A greasy surface and a polar one ask different things of a binder, and this site on an archaeal Lrp/AsnC family transcriptional regulator has both. A helical stretch carries hydrophobic side chains and an arginine, while a nearby strand presents hydroxyls and backbone groups. How can a nanobody suit them both? Every structure here, and every verdict on binding, comes from computation rather than measurement.

The target: MLSAYVLINTEAGKEKEVLDSLNSNDSVVDVSIVYGQYDLIAKVFLDDASDLPSFIMETIRPIGGITGTSTLLAAYDPSSA

The starting nanobody: QVQLVESGGGLVQAGGSLRLSCAASGAISSLNSITWFRQAPGKEREFVAAVNLFLGFTTYLPSVKGRFTISRDNAKNTVYLQMSSLKPEDTAVYYCGGGRGDFGYRPSEVAYWGQGTQVTVSS

Predicted starting complex, target first:
């Protein structure tokens, strides 16, 4: 199991809809609407790093209102130790 | 500031092959992805293929999957697009784009553009 952080930008006014869609997914551990360069941050758990591309492409980015993502793979996650 | 320079375009007969190069220079550590787009006359730029420079995953436009392969040479800071089984509908100016995101399906996700290289596939 690995954790990743997906930084998400949305169309203006779509942040809550995107948050609700992400919260409905079992792989999403936590999601917040944030200030700054990105609109949301989501923490996700996946079984394997090889699952990450398909998760981003097929689960995250098809959500209406998302305009871009940037993914950080956790090098160390103390919550999973 | 990142400079991207495409090369390798040209004229080729249908069924032929070409390899495009996208050489990156400058502040390349700011890039997270390289994406190939193409633009046929009178059309908008279309996503073709992308590679995430740190996570290593690749993705392709469905109509080119199996025919085009994206690869990279990190020592030369160069990304390649190997195009095989070329069809006349692949005729376009091909652009590489550098992005700060995972990759960019959309031109708006691109921070830096190359100037493009023409690919012409004759029937």
């Amino acid at each position: 199991m690995l954790s990743a952080y997906v930084l998400i930008n949305t169309e203006a006014g779509k942040e809550k809809e995107v948050l609700d869609s992400l919260n409905s997914n079992d792989s999403v551990v936590d999601v917040s609407i944030v200030y700054g360069q990105y609109d949301l941050i989501a923490k996700v758990f996946l079984d394997d790093a090889s699952d990450l591309p398909s998760f981003i492409m097929e689960t995250i980015r098809p959500i209406g209102g998302i305009t871009g993502t940037s993914t950080l793979l956790a090098a160390y996650d103390p919550s999973s130790a | 500031q990142v400079q991207l320079v495409e090369s390798g375009g040209g004229l080729v007969q249908a069924g032929g092959s070409l390899r495009l190069s996208c050489a990156a220079s400058g502040a390349i550590s700011s890039l997270n992805s390289i994406t190939w787009f193409r633009q046929a006359p009178g059309k908008e730029r279309e996503f073709v293929a992308a590679v995430n420079l740190f996570l290593g995953f690749t993705t392709y436009l469905p109509s080119v999957k199996g025919r085009f392969t994206i690869s990279r040479d990190n020592a030369k800071n160069t990304v390649y697009l190997q195009m095989s089984s070329l069809k006349p509908e692949d005729t376009a100016v091909y652009y590489c784009g550098g992005g700060r995101g995972d990759f960019g399906y959309r031109p708006s996700e691109v921070a830096y553009w190359g100037q493009g290289t023409q690919v012409t596939v004759s029937s």

Numbering runs sequentially along each chain, without an antibody scheme. Mutations are always in the binder, and each mutant is built from the running best and compared with it.

Say we engineer Asp102Pro and Arg106Lys into the CDR3 loop. Asp102 hydrogen-bonds to the target strand at Thr69 and Thr71, and Arg106 to the backbone of target Thr67. Gain, loss, or no real change in binding?

Prediction: Loss. The mutant has no reliable docked position. Proline lacks both aspartate's carboxylate and a backbone NH, a likely handicap against a strand, though the lysine may contribute.

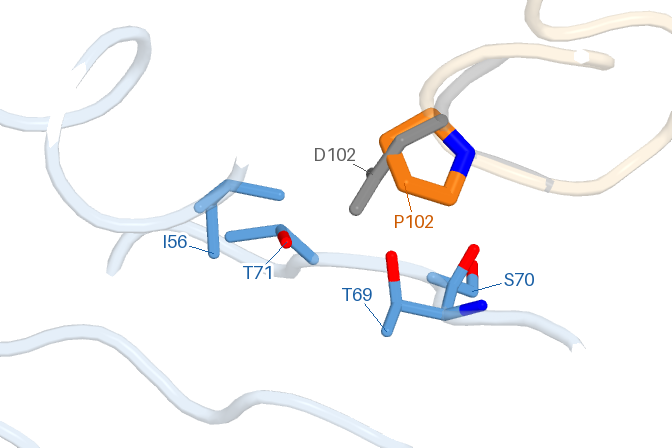
Asp102Pro, overlaid on the earlier pose near target Thr69, Ser70 and Thr71, with the old side chain gray, the new one orange and target residues blue. Throughout, dashed lines are the polar contacts of just the one model drawn; some don't hold up in repeat predictions, and the text doesn't count them.

Gly101, also in CDR3, only grazes target Thr69 and Ser70. Does binding get worse or better with Gly101Trp?

Prediction: Better, most likely. The indole lies against target Asn9, Tyr38 and Gly68 through Ser70, probably covering surface that glycine left bare. Binder Asn32 gains a hydrogen bond to target Ser70, while Arg106 loses its own to Thr67. This becomes the running best.

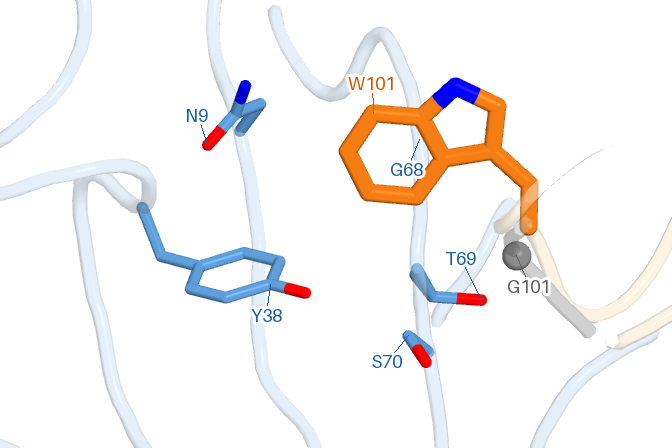
Gly101Trp with target Asn9, Tyr38, Gly68, Thr69 and Ser70.

Binder Arg100 brushes target Asn9, Gln37, Tyr38 and Ser70, next to the broad footprint of Trp101. Do Arg100Phe and Trp101His together disrupt association?

Prediction: Yes, association is disrupted. Histidine keeps only target Gly68, and phenylalanine hardly reaches Ser70. The smaller ring at 101 is a plausible cause, though the two mutations cannot be separated.

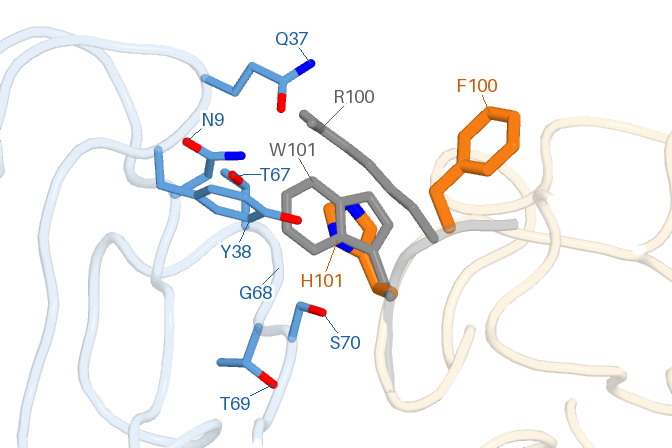
Trp101His and Arg100Phe near target Asn9, Tyr38 and Gly68 through Ser70.

In CDR2, Phe54 skims target Thr71 and Leu73, while Asp102 bonds to the same strand. Is binding better after Phe54Arg and Asp102Arg, or not?

Prediction: Not better, and in fact far worse. No dependable pose emerges. A long, positive side chain at 102 probably cannot reproduce aspartate's hydrogen bonds, although the other arginine may also hurt.

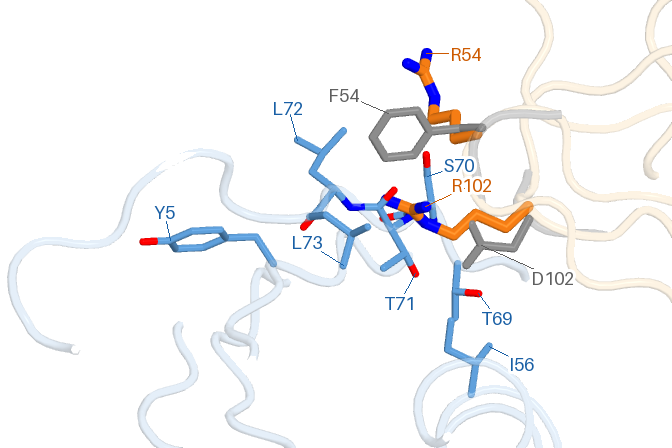
Asp102Arg and Phe54Arg, overlaid on the earlier pose beside target Thr69 through Leu73.

Is binding gained or reduced with Phe54Leu alone, at that light contact with target Thr71 and Leu73?

Prediction: Neither; it is about the same. Leucine settles more closely against both residues to no clear benefit, suggesting that this position does not need a ring. Phe54 stays.

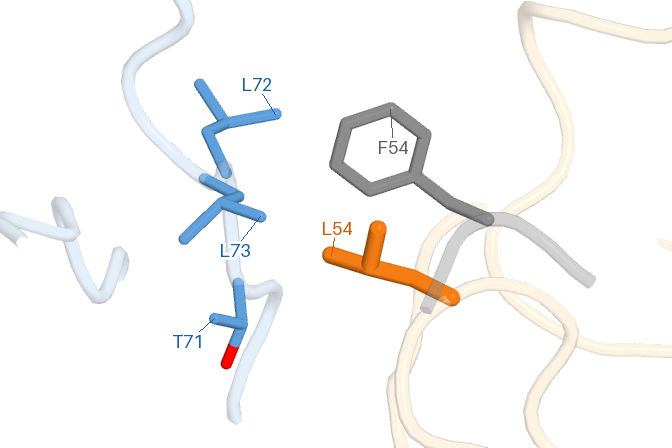
Phe54Leu beside target Thr71, Leu72 and Leu73.

Phe57, also in CDR2, rests on Pro53 of the target helix. Which way does Phe57Tyr shift affinity?

Prediction: Downward; affinity likely drops. Tyrosine still meets Pro53, but binder Trp101 loses touch with target Ser70. The added hydroxyl may be unwelcome beside this nonpolar patch.

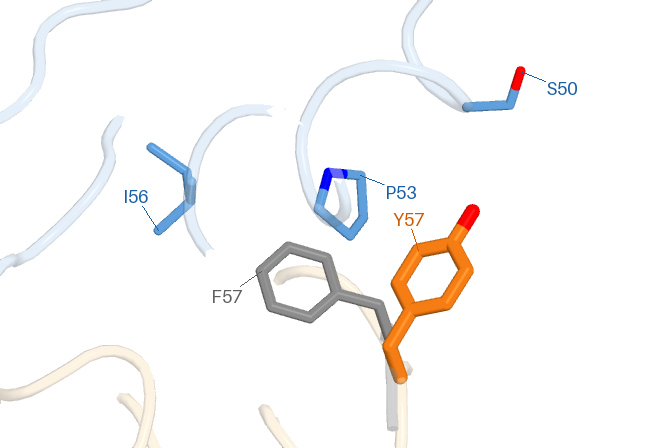
Phe57Tyr near target Ser50, Pro53 and Ile56.

Suppose we introduce Thr59Tyr, Asp102Ser and Glu109Ser. Binder Thr59 touches target Met57, Asp102 bonds to the strand, and Glu109 forms a salt bridge with target Arg61. Gain, loss, or no real change?

Prediction: A large loss. The complex cannot be placed with confidence. Removing both carboxylates plausibly weakens the hold on strand and helix at once, but no single mutation can be blamed.

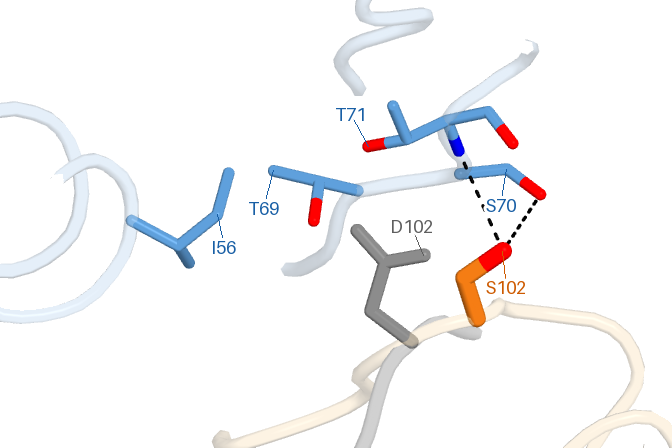
Asp102Ser with target Ile56, Thr69, Ser70 and Thr71.

Binder Phe57 and Tyr105 lean on the target helix at Pro53 and Met57, respectively. Does binding get worse or better with Phe57Thr and Tyr105Gly?

Prediction: Much worse, most likely. No trustworthy arrangement is found. The pair strips nonpolar surface from the helix contact, and glycine may also loosen CDR3.

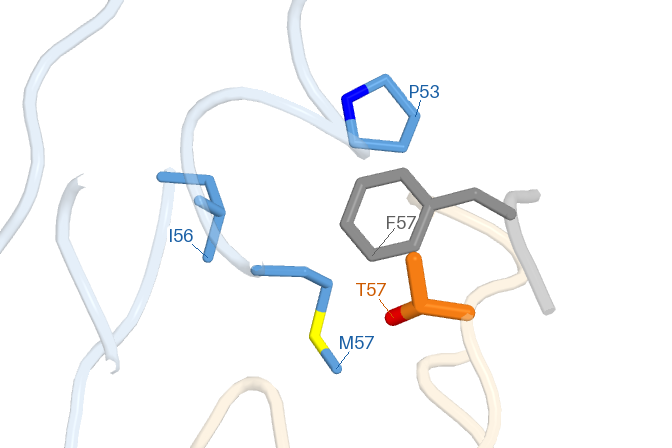
Phe57Thr near target Pro53, Ile56 and Met57.

Do Arg100Ser and Tyr105Asp disrupt association? The arginine lightly touches the target around Tyr38 and Ser70, and the tyrosine lies on target Met57.

Prediction: No, association is essentially unaffected. Serine just reaches Ser70, while aspartate trades the Met57 contact for a salt bridge with target Arg61. Gains and losses may cancel, and neither mutation is kept.

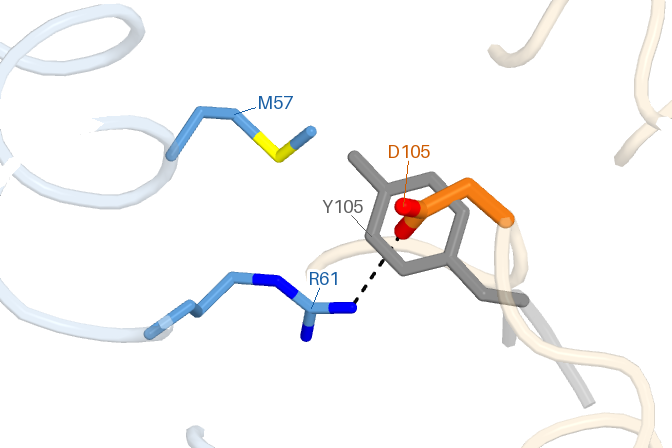
Tyr105Asp with target Met57 and Arg61.

Is binding better after Asp102Gly by itself, at the residue that hydrogen-bonds to target Thr69 and Thr71?

Prediction: No, it is far worse. The mutant has no convincing pose, and this time position 102 alone is responsible. Glycine keeps a backbone NH, so that is apparently not enough. The carboxylate likely anchors the loop, and glycine's flexibility may add to the cost.

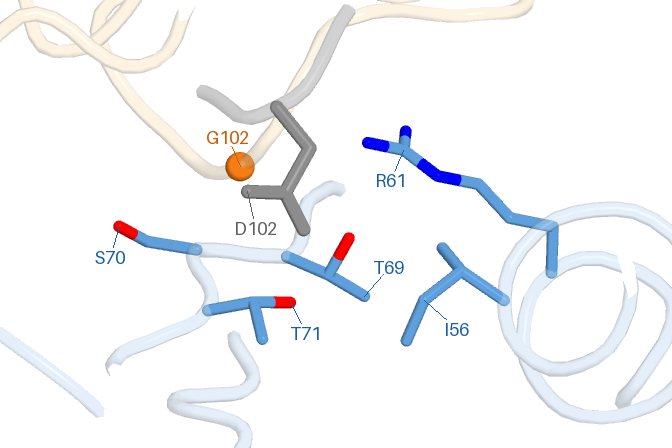
Asp102Gly near target Thr69, Ser70 and Thr71.

Binder Asn32, in CDR1, bonds to target Ser70, Trp101 covers the strand, and Glu109 pairs with target Arg61. Is binding gained or reduced with Asn32Thr, Trp101Thr and Glu109Gln?

Prediction: Greatly reduced. The docking becomes uncertain. Threonine offers much less surface than tryptophan, and neutral glutamine cannot form a salt bridge, so several losses may be compounding.

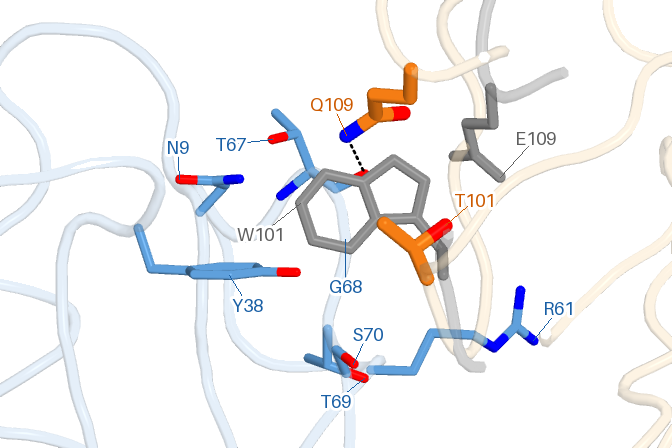
Trp101Thr and Glu109Gln with target Tyr38, Arg61 and Thr67 through Ser70.

Which way does affinity move when Phe54Leu and Phe57Tyr are combined? The original rings graze target Thr71 and Leu73 and rest on target Pro53, respectively.

Prediction: Downward; affinity likely falls. Leucine meets Leu73, and tyrosine moves to target Met57. Despite some new contacts elsewhere, binder Trp101 loses target Ser70 and binder Tyr105 loses Met57. The single mutants point to Phe57Tyr as the likelier cause.

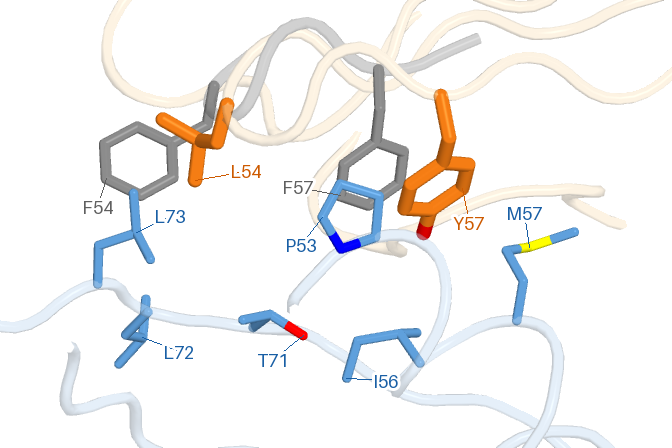
Phe57Tyr and Phe54Leu near target Pro53, Met57, Thr71 and Leu73.

Say we make Phe54Asn and Tyr105Pro, replacing one ring that skims target Thr71 and Leu73 and another that lies on target Met57. Gain, loss, or no real change?

Prediction: Gain. The pose shifts, with Asn54 hydrogen-bonding to target Ser70 and Pro105 just brushing target Arg61. Binder Asn32 and Arg100 now bond to the backbone of target Thr69, while Trp101 leaves target Asn9 and Tyr38. Better pairing with the strand may explain the gain, which belongs to the two mutations jointly. Both enter the running best.

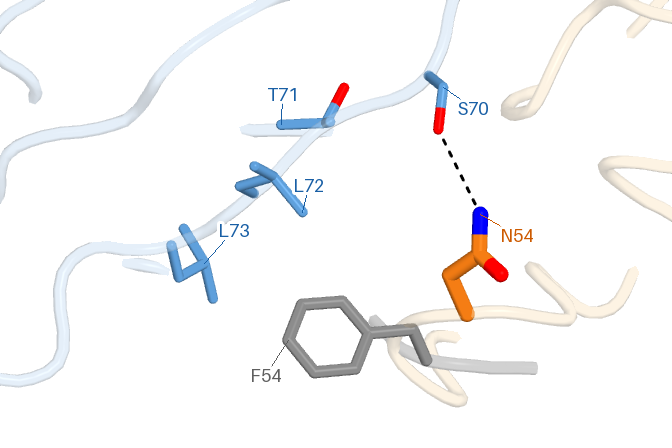
Phe54Asn beside target Ser70 through Leu73.

In this pose, binder Asn32 bonds to the backbone of target Thr69, and the backbone of binder Gly104 bonds to target Arg61. Does binding get worse or better with Asn32Arg and Gly104Val?

Prediction: Most likely neither. Both bonds survive, arginine adds one to target Asn9, and valine touches target Met57. Binder Asn54 and Phe103 lose hydrogen bonds, perhaps offsetting these additions. The running best stands.

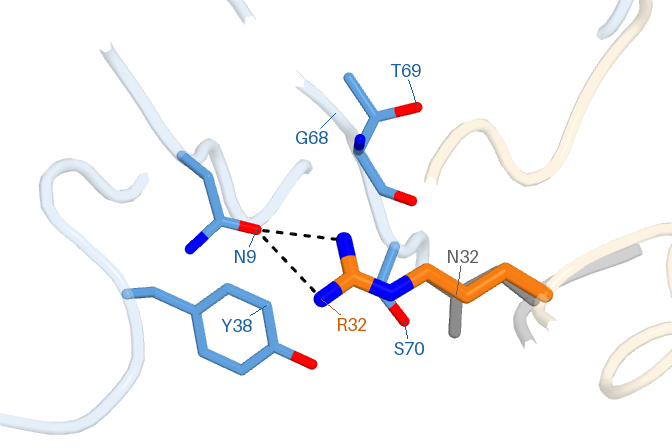
Asn32Arg near target Asn9, Tyr38 and Thr69.

Binder Phe103 now nestles against target Leu52, Pro53 and Ile56, its backbone bonded to target Arg61. Does Phe103Trp disrupt association?

Prediction: Yes, severely. Tryptophan keeps those contacts and even adds a hydrogen bond to target Thr71, so its own contacts do not explain the drop. Binder Trp101 does lose target Ile56, hinting that the larger ring crowds its neighbor.

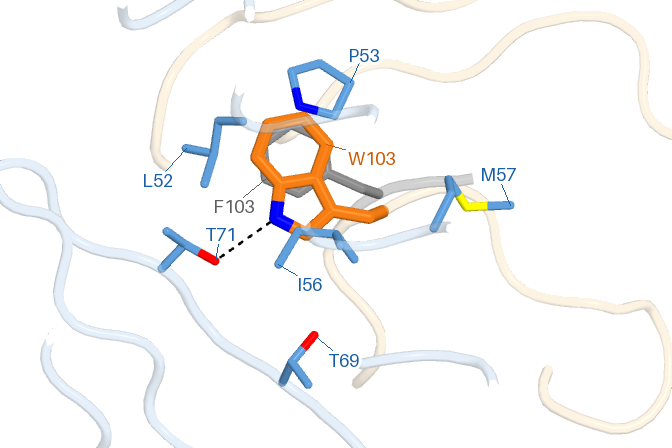
Phe103Trp among target Leu52, Pro53, Ile56 and Thr71.

Binder Glu109 still forms its salt bridge with target Arg61. Is binding better after Glu109Ser alone, or not?

Prediction: Not better; it is much worse. Serine makes no lasting contact with the target, and the pose shifts. Being short and neutral, it cannot stand in for glutamate, which suggests that this charge pair is a major support.

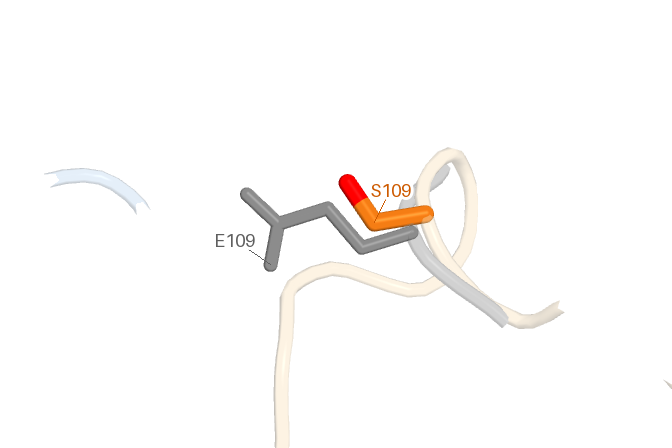
Glu109Ser, with the old binder overlaid on the new pose and no target residue near enough to draw.

Binder Pro105 only grazes target Arg61, and Ser108 has no consistent partner on the target. Is binding gained or reduced with Pro105Asp and Ser108Asp?

Prediction: Gained. Asp105 forms a salt bridge with Arg61, while Asp108 remains out of steady contact. The pose shifts, bringing binder Leu55 onto target Leu52 and costing Asn54 its bond to target Ser70. The added negative charge probably suits Arg61, though neither aspartate is tested alone. Both are carried forward.

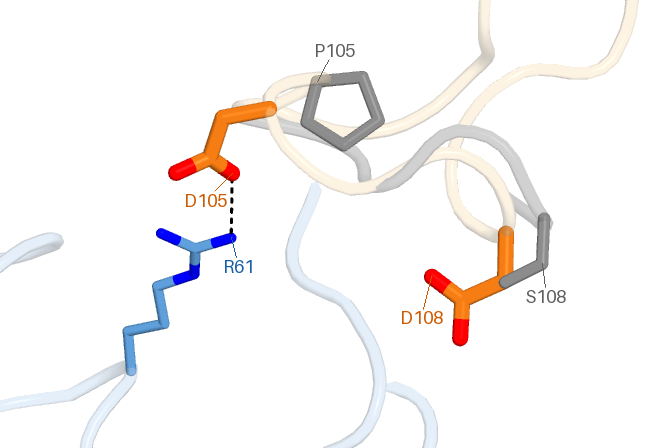
Pro105Asp and Ser108Asp with target Arg61, the old binder overlaid on the new pose.

Binder Phe57 rests on target Pro53, Arg100 touches target Gln37, Tyr38 and Ser70, and Arg106 sits near the like charge of target Arg61. Which way do Phe57Ile, Arg100Thr and Arg106Leu shift affinity?

Prediction: Sharply upward. In another shifted pose, Thr100 hydrogen-bonds to the target backbone at Thr67 and Thr69, Leu106 lies against Arg61, and Ile57 lightly touches the helix. Binder Trp101 leaves target Asn9 and reaches Ile56. Relief of charge repulsion and closer strand pairing are both plausible reasons. All three mutations join the running best.

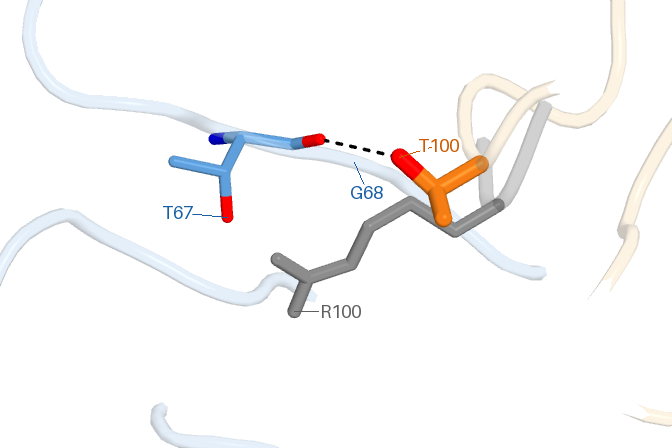
Arg100Thr near target Thr67 and Gly68, the old binder overlaid on the new pose.

Now consider Thr100Arg, Phe103Ile and Gly104Tyr. Thr100 bonds to the target strand, Phe103 sits on target Leu52, Pro53 and Ile56, and Gly104 bonds through its backbone to target Arg61. Gain, loss, or no real change?

Prediction: A large loss. Isoleucine keeps the helix contacts and tyrosine adds target Met57, but arginine lacks threonine's bond to target Thr67. Binder Asp102 loses a backbone bond to target Thr69, and Leu106 leaves Arg61. The loop probably seats less well, though the blame cannot be divided.

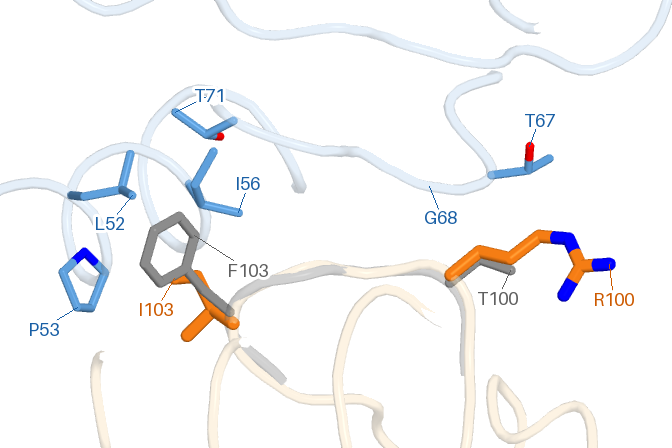
Phe103Ile and Thr100Arg with target Leu52, Pro53, Ile56 and Thr67.

The overall best therefore carries Phe54Asn, Phe57Ile, Arg100Thr, Gly101Trp, Tyr105Asp, Arg106Leu and Ser108Asp. It is predicted to bind far better than the starting nanobody, with a confidently modelled interface.

Its sequence: QVQLVESGGGLVQAGGSLRLSCAASGAISSLNSITWFRQAPGKEREFVAAVNLNLGITTYLPSVKGRFTISRDNAKNTVYLQMSSLKPEDTAVYYCGGGTWDFGDLPDEVAYWGQGTQVTVSS

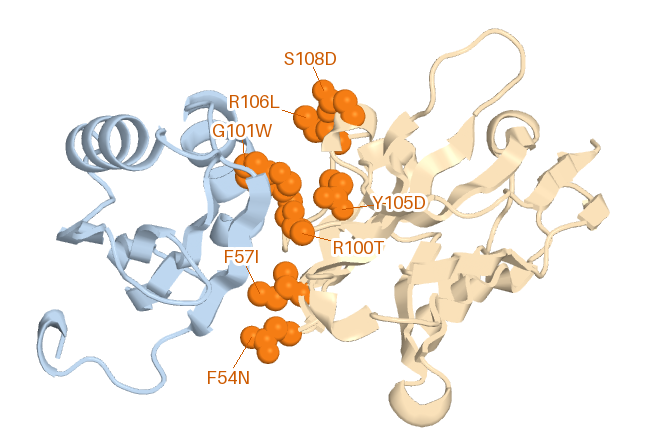
The final complex, with the target pale blue, the binder pale orange and side chains that differ from the start as orange spheres.

So what does this target want? Along its strand from Thr67 to Thr71, the predictions favor well-placed hydrogen bonds, above all from binder Asp102, supported by Thr100 and Asn32. Every mutant that replaces Asp102 fares worse. They also favor a large aromatic at binder position 101, where tryptophan ends up spanning the strand and the helix around target Ile56, Ile60 and Arg61.

Against target Leu52, Pro53 and Ile56, the predictions favor phenylalanine at binder position 103, with Thr59 and Leu55 covering nearby target Pro53 and Leu73. Around target Arg61, they favor the negative charge of Glu109 and nonpolar Leu106, and an aspartate at 105 is at least tolerated. The changes to avoid are removing the carboxylate at 102 or 109, shrinking Trp101, enlarging Phe103 and putting a hydroxyl at 57.